# Interface replacements in a minibinder designed against phosphoglycerate mutase

The starting design was a 64-residue minibinder, modelled with its first helix lying across a loop-rich surface of the target, phosphoglycerate mutase, and its second and third helices contributing further contacts.

Target sequence: MDITFIRHGHGEHLIDYPNRLNELHPGLTELGESQVTTLCKQLKLDPHDVILVSPTRRTIETALLLTTAEHLTICPFVGPRMFPQDPEYAPFICDQIYSKEELDTQFPGLSVLDFGLECWDEGVNRMDGHQFEVLAKGLLQWCREQDSNIYIISHDGTITNYRILLGEKGLSRRDFLGEAGKYTIKNF

Starting binder sequence: MKVEFNKETLKYLKAVLFQEGKEGLTEEEVKEIMLEWYKSIDKPRKEFVKRLIKQGKLKVIGEN

This is the structural model for those sequences.
């Protein structure tokens, strides 16, 4: 079975760059919707495939253009994560995730997979590297136990963090997926 | 003309520039880029610097 990482489409936080990076919960732009519609034509989603989605507006909107709400599982472990982790770079408000309460209000009825994570609202963006590795490897092991292909709808930095955990060497920001880009690991 | 800001603003500016693919910038290089943006005809970049000035997070010294 395969794992496919998908980066969300163009987000509202990038309009008039860099003036909107501290806006809360930016969604997709019209360009982002078009990018994802094009991606949809390239995908062959099976109803039994597992679709994991970052708890942000732009990733959930990306997912809802690709498939139906009952097909999605929201997972904080694939939320925004800065790459590389460097204390000299400030985080942006656009990378804050929904709380569980906000998620239930904005997107009622979505399934959640959090493995009992106590501090959901802090997410994985600036999480300690060892702690992230433990949580992310646990998620990847859960994915291996499924009898289906896995799709993970996430963010450029987060996807790069997962690619490194899966054994890729020498990755930098140059290797970030483009908007609505996909990266498949065959025979996960 | 030159640009001044504190450490907190430097971290924010480094993150903004990092998103544009500019890595490993020194503080002086960040100052040079902010001065360039302040003088630019690119409205979003110019407006960004003007907003930081209004907020007291960045100062331009020796304006002509």
């Amino acid at each position: 079975m395969d794992i496919t990482f998908i980066r969300h489409g163009h987000g509202e936080h990038l309009i008039d760059y860099p003036n909107r990076l501290n806006e809360l919960h930016p969604g997709l732009t019209e360009l982002g919707e078009s990018q994802v519609t094009t991606l949809c034509k390239q995908l062959k989603l099976d109803p039994h495939d597992v679709i994991l989605v970052s708890p942000t507006r732009r990733t959930i909107e990306t997912a809802l253009l690709l498939t139906t709400a009952e097909h999605l599982t929201i997972c904080p472990f694939v939320g925004p994560r800065m790459f590389p982790q460097d204390p000299e770079y400030a985080p942006f408000i656009c990378d804050q995730i929904y709380s569980k309460e906000e998620l239930d209000t904005q997107f009622p009825g979505l399934s959640v997979l959090d493995f009992g994570l106590e501090c959901w609202d802090e997410g994985v963006n600036r999480m300690d590297g060892h702690q992230f590795e433990v949580l992310a490897k646990g998620l990847l092991q859960w994915c291996r136990e499924q009898d289906s292909n896995i799709y993970i709808i996430s963010h450029d930095g987060t996807i790069t963090n997962y690619r490194i955990l899966l054994g890729e060497k020498g990755l930098s920001r140059r290797d970030f997926l483009g908007e609505a880009g996909k990266y498949t690991i065959k025979n996960f | 003309m030159k640009v001044e800001f504190n450490k907190e603003t430097l971290k924010y500016l480094k993150a903004v520039l990092f998103q544009e693919g500019k890595e490993g910038l020194t503080e002086e290089e960040v100052k040079e880029i902010m001065l360039e943006w302040y003088k630019s005809i690119d409205k979003p970049r110019k407006e960004f610097v003007k907003r930081l000035i209004k907020q007291g997070k960045l100062k331009v010294i020796g304006e002509n």

In binder helix 1, Lys11 and Lys14 met target Glu88, while Tyr12, Ala15, Val16 and Gln19 gathered around target Phe92. Binder Phe18 rested against target Pro84, Tyr89 and Arg173. The target segment from Asp16 to Asn19 was contacted by binder Val16 and Glu20, by Trp37 of helix 2, and by Pro44, Phe48 and Arg51 of helix 3.

Each mutant was derived from and compared with the current lead, the best design at that point. All structures and all effects on binding were computed, not measured.

## The C-terminal end of helix 1

F18R was computed to be strongly unfavorable. The phenylalanine had lain against target Pro84, Tyr89 and Arg173, whereas the mutant could not be placed reliably on the target. Arginine probably sacrificed aromatic packing while bringing a positive charge close to that of Arg173.

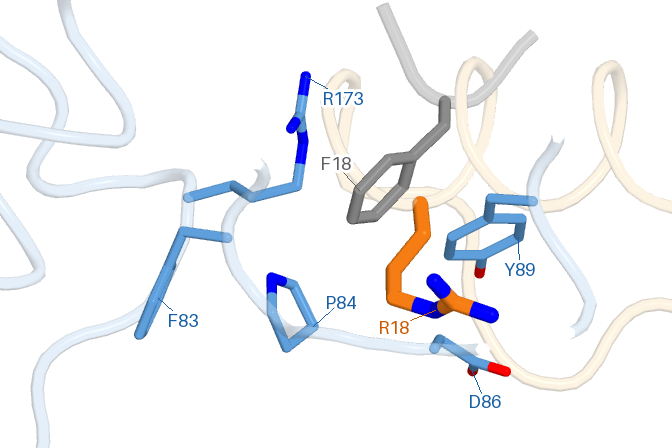
F18R, overlaid on the earlier design's pose, with the old side chain in gray, the new one in orange and target residues, including Pro84, Tyr89 and Arg173, in blue. The close-ups each come from a single predicted structure, whose polar contacts are dashed; the text follows the consensus of the predictions, so the two can differ.

Q19I was expected to reduce affinity. Glutamine had touched only target Phe92, and isoleucine reached target Tyr17 and Leu21 as well. The wider hydrophobic contact did not explain the result.

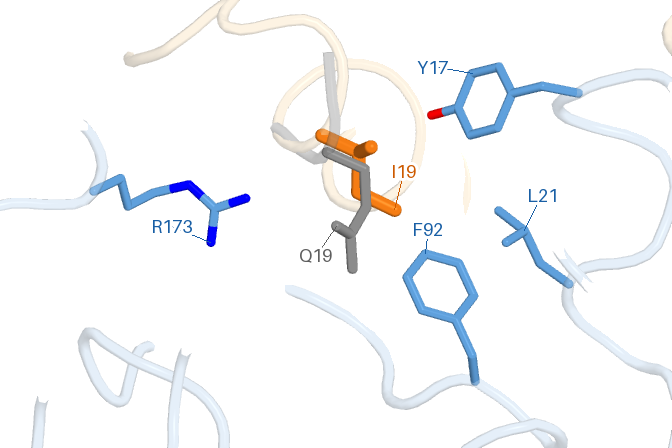
Q19I with target Tyr17, Leu21, Phe92 and Arg173.

E20Q was computed to be strongly favorable, and this mutant became the current lead. Both side chains lay against target Tyr17, but the backbone of neighboring binder Gln19 gained a hydrogen bond to target Arg173. A neutral amide may have been easier than a carboxylate to shield from water beside the tyrosine ring.

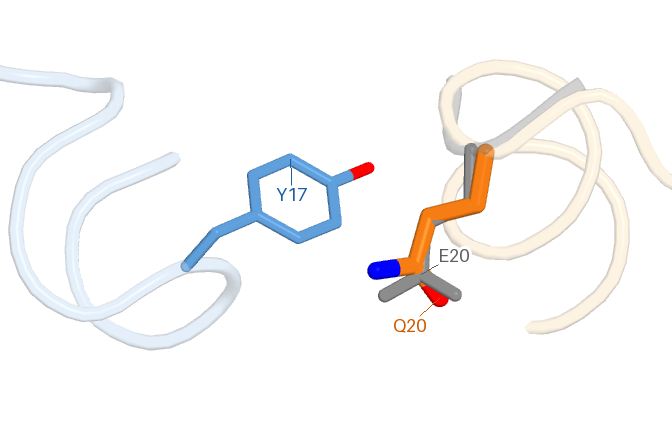
E20Q beside target Tyr17.

## Residues facing the target loop around Tyr89

The double replacement A15S/E23D was expected to enhance affinity and was carried forward together with E20Q. Ala15 had contacted target Tyr89 and Phe92, whereas serine met Ala90 and Phe92 and hydrogen-bonded to the Ala90 backbone. In the binder loop, Glu23 had only grazed target Tyr89 and Arg173, but the shorter aspartate settled against both and formed a salt bridge with Arg173.

Elsewhere, binder Lys14, Val16 and Phe18 gained packing against target Glu88, Leu21 and Met82, respectively. Binder Lys11 lost its contacts with target Ala90, and binder Tyr12 lost a hydrogen bond to target Asn22. The new polar interactions plausibly helped, although neither replacement was tested alone.

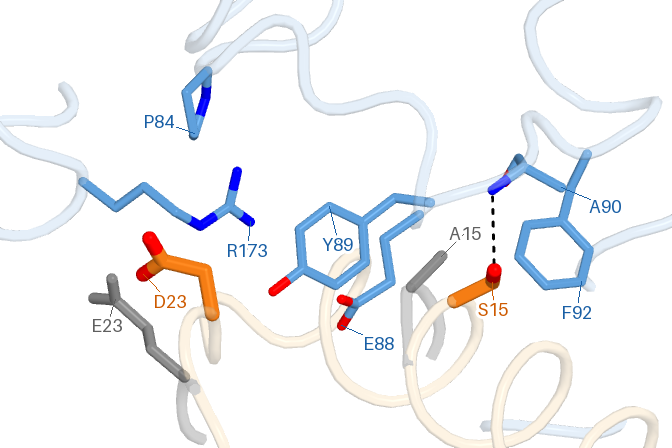
A15S/E23D with target residues including Tyr89, Ala90, Phe92 and Arg173.

Repeated in this background, F18R was again computed to be highly unfavorable. The ring it removed now contacted target Met82 as well as Pro84, Tyr89 and Arg173, and no dependable complex emerged. The accumulated replacements evidently did not compensate for arginine at this site.

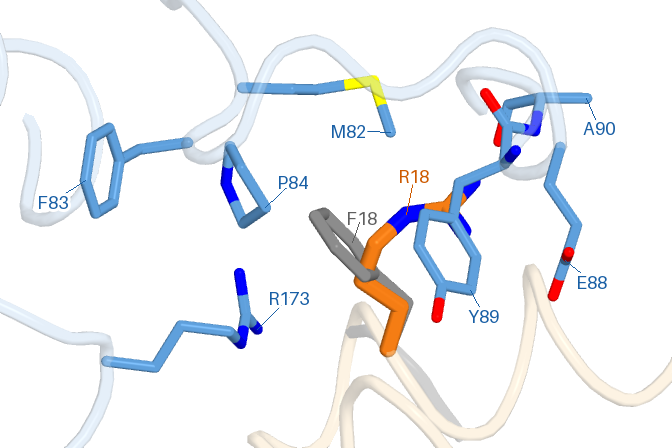
F18R superimposed on the current lead's pose, near target Met82, Pro84, Tyr89 and Arg173.

K11E was expected to reduce affinity sharply. Lysine had rested against target Glu88, and with glutamate the binding mode became uncertain. Repulsion between the two carboxylates was a likely cause.

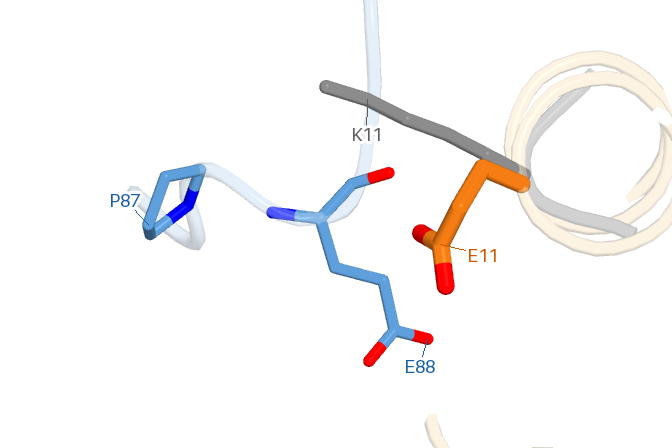
K11E overlaid on the current lead's pose, beside target Pro87 and Glu88.

## The surface around target Tyr17 and the supporting helices

In helix 3, P44S was computed to be strongly unfavorable. Like proline, serine touched target Asp16 and made a backbone hydrogen bond to target Asn19. Farther away, binder Val16 lost contact with target Leu21, and binder Trp37 and Arg45 with target Tyr17. Removing the rigid proline may have shifted the helices in this background, but the local contacts offered no explanation.

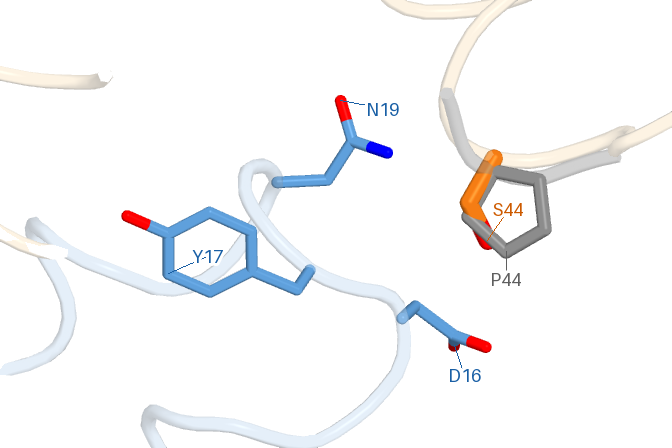
P44S with target Asp16, Tyr17 and Asn19.

A large reduction in affinity was expected for R45L. Arginine had lain against target Tyr17, and the leucine mutant yielded no trustworthy arrangement on the target. Leucine may have lacked the reach or the positive charge that suits arginine to an aromatic partner.

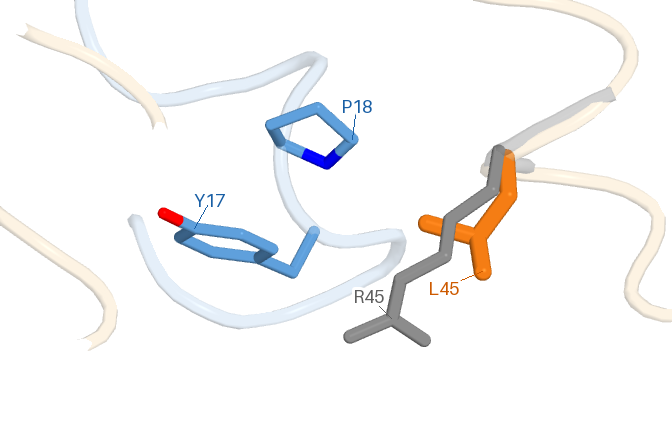
R45L with target Tyr17 and Pro18.

Q19F was computed to be roughly neutral and was not retained. Glutamine in the current lead touched target Leu21 and Phe92, to which phenylalanine added His13, Tyr17 and Cys94, and binder Gln20 gained a backbone hydrogen bond to target Tyr17. However, the same Val16, Trp37 and Arg45 contacts disappeared as with P44S, so gains and losses may have cancelled.

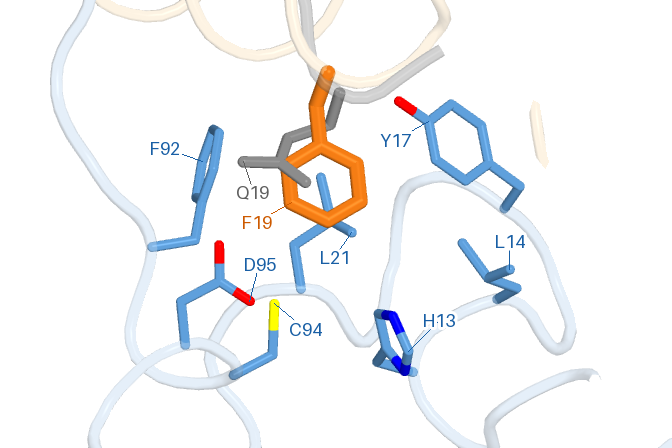
Q19F among target residues including His13, Tyr17, Leu21, Phe92 and Cys94.

R45H was expected to reduce affinity greatly. Without the arginine that had contacted target Tyr17, the binder again could not be positioned with confidence. Histidine is shorter and mostly uncharged, consistent with a preference for length or positive charge here.

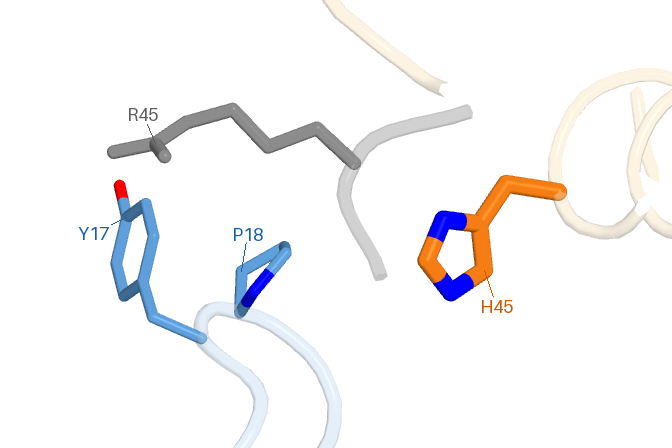
R45H superimposed on the current lead's pose, near target Tyr17 and Pro18.

M34I, in helix 2, was computed to be unfavorable. Neither side chain made persistent contact with the target. Nevertheless, binder Trp37 and Arg45 lost their packing against target Tyr17, while binder Gln20 gained a backbone hydrogen bond to it. The β-branched isoleucine may have acted indirectly, by altering packing within the binder.

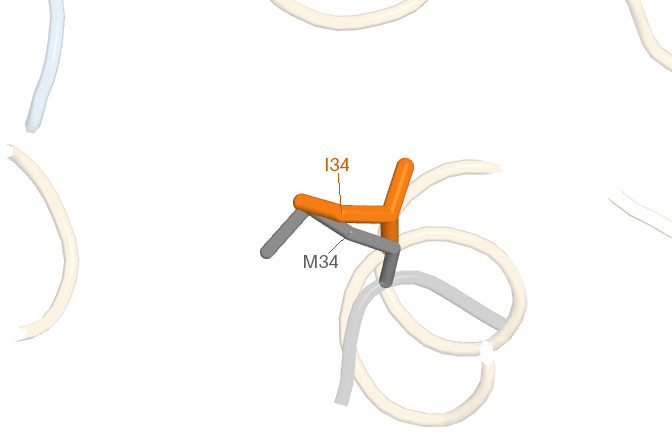
M34I, with no target residue near enough to be shown.

Combining two earlier replacements as Q19F/P44S left the expected affinity about unchanged, and the current lead was kept. Phe19 again added target His13, Tyr17 and Cys94 to the contacts of glutamine, while Ser44 preserved those of proline and also hydrogen-bonded to target Asp16. Binder Ser15 gained packing against target Tyr89 as binder Asp23 lost it. The Gln20 backbone bond to target Tyr17 appeared, and binder Val16 and Trp37 parted from target Leu21 and Tyr17, respectively. The large computed penalty of P44S alone was absent, suggesting that it depended on the residue at position 19.

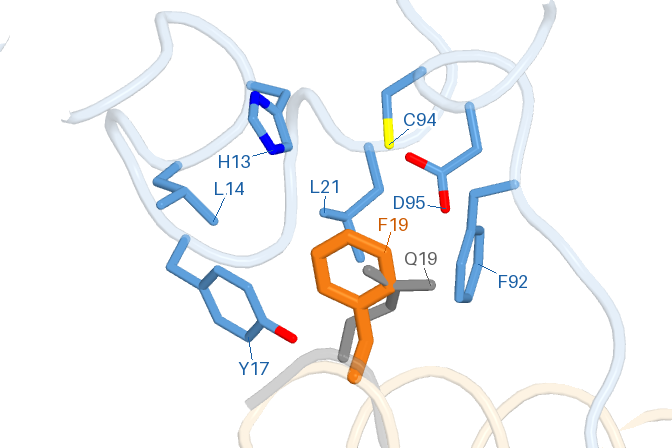
Q19F in the double mutant, with target residues including His13, Tyr17, Leu21, Phe92 and Cys94.

## The contact face of helix 1

S15E was computed to be highly unfavorable. Serine had fitted against target Ala90 and Phe92 and hydrogen-bonded to the Ala90 backbone, whereas glutamate gave no well-defined complex. A site that accommodated alanine and serine was probably too confined for a longer, charged side chain.

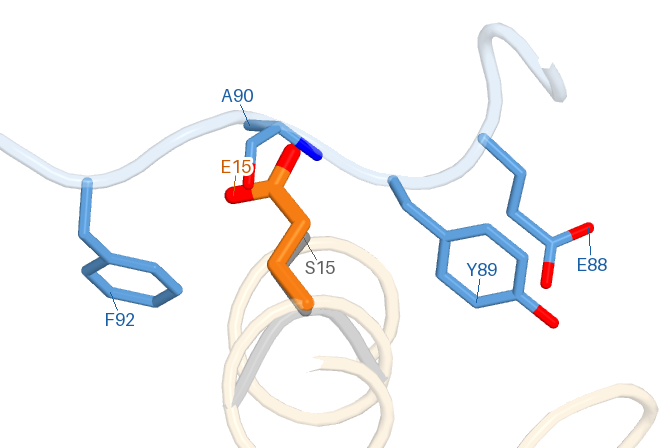
S15E overlaid on the current lead's pose, with target Glu88, Tyr89, Ala90 and Phe92.

Q19L was expected to reduce affinity markedly. Leucine kept the contacts of glutamine with target Leu21 and Phe92, adding target Tyr17 and a backbone hydrogen bond to target Arg173. However, binder Lys14, Val16 and Phe18 lost their packing against target Glu88, Leu21 and Met82, respectively. Together with Q19I and Q19F, this suggested that extra hydrophobic contact at position 19 was not in itself beneficial.

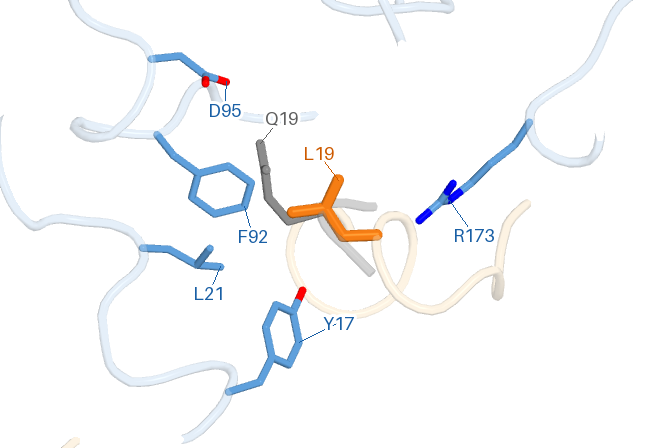
Q19L with target Tyr17, Leu21, Phe92, Asp95 and Arg173.

For F18Y, the computed effect was strongly unfavorable. Tyrosine retained the contacts of phenylalanine and added hydrogen bonds to target Arg173 and to the backbones of target Phe83 and Pro84. Binder Gln20 also gained its backbone bond to target Tyr17, but binder Lys14, Val16 and Asp23 lost packing against target Glu88, Leu21 and Tyr89, respectively. Accommodating the hydroxyl may have displaced the helix or cost more in desolvation than the new bonds repaid.

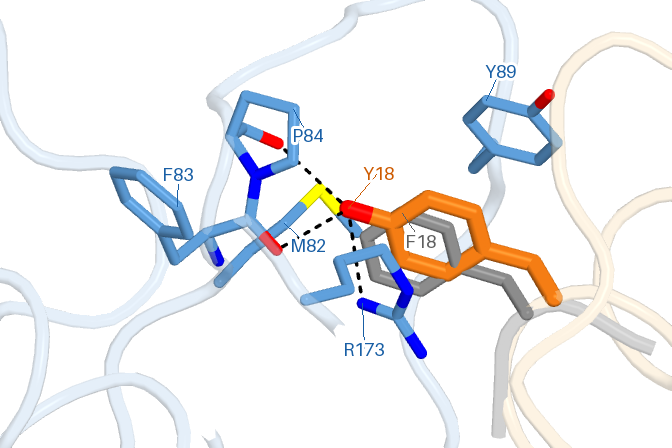
F18Y with target Met82, Phe83, Pro84, Tyr89 and Arg173.

## The complete interface

The best design overall carried A15S/E20Q/E23D. Its interface was predicted with confidence, and the replacements together were expected to enhance affinity greatly over the starting design.

Final binder sequence: MKVEFNKETLKYLKSVLFQQGKDGLTEEEVKEIMLEWYKSIDKPRKEFVKRLIKQGKLKVIGEN

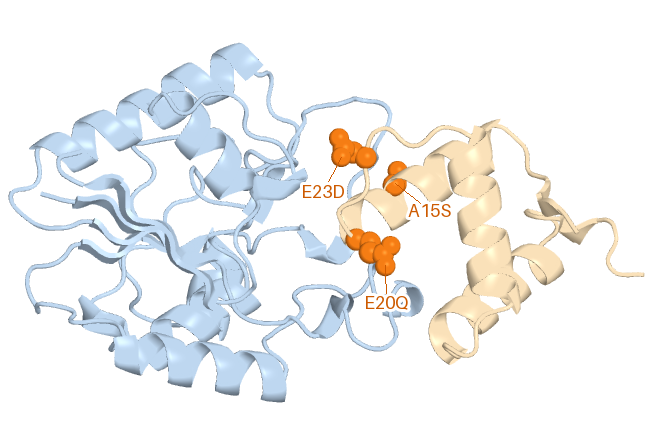
The final complex, with the target in pale blue, the binder in pale orange and the side chains of A15S/E20Q/E23D as orange spheres.

Against the target loop from Met82 to Phe92, the predictions favored a binder helix presenting phenylalanine at position 18, a small residue at 15, and Lys11 and Lys14 beside target Glu88. Ser15, bonded to the target backbone, and Asp23, paired with target Arg173, were favored as a combination. Around target Tyr17, the preferred binder residues were neutral glutamine at 20 and long, cationic arginine at 45. Binder Tyr12, Val16, Trp37 and Phe48 supplied hydrophobic contacts but were never varied. Position 19 accepted glutamine or phenylalanine, and proline was preferred at 44 when glutamine occupied 19.

The predictions disfavored arginine or tyrosine at binder position 18, glutamate at 11 or 15, branched aliphatic residues at 19, leucine or histidine at 45, and isoleucine at 34. Overall, they favored side chains matched to the target in size and charge over those that simply made more contacts.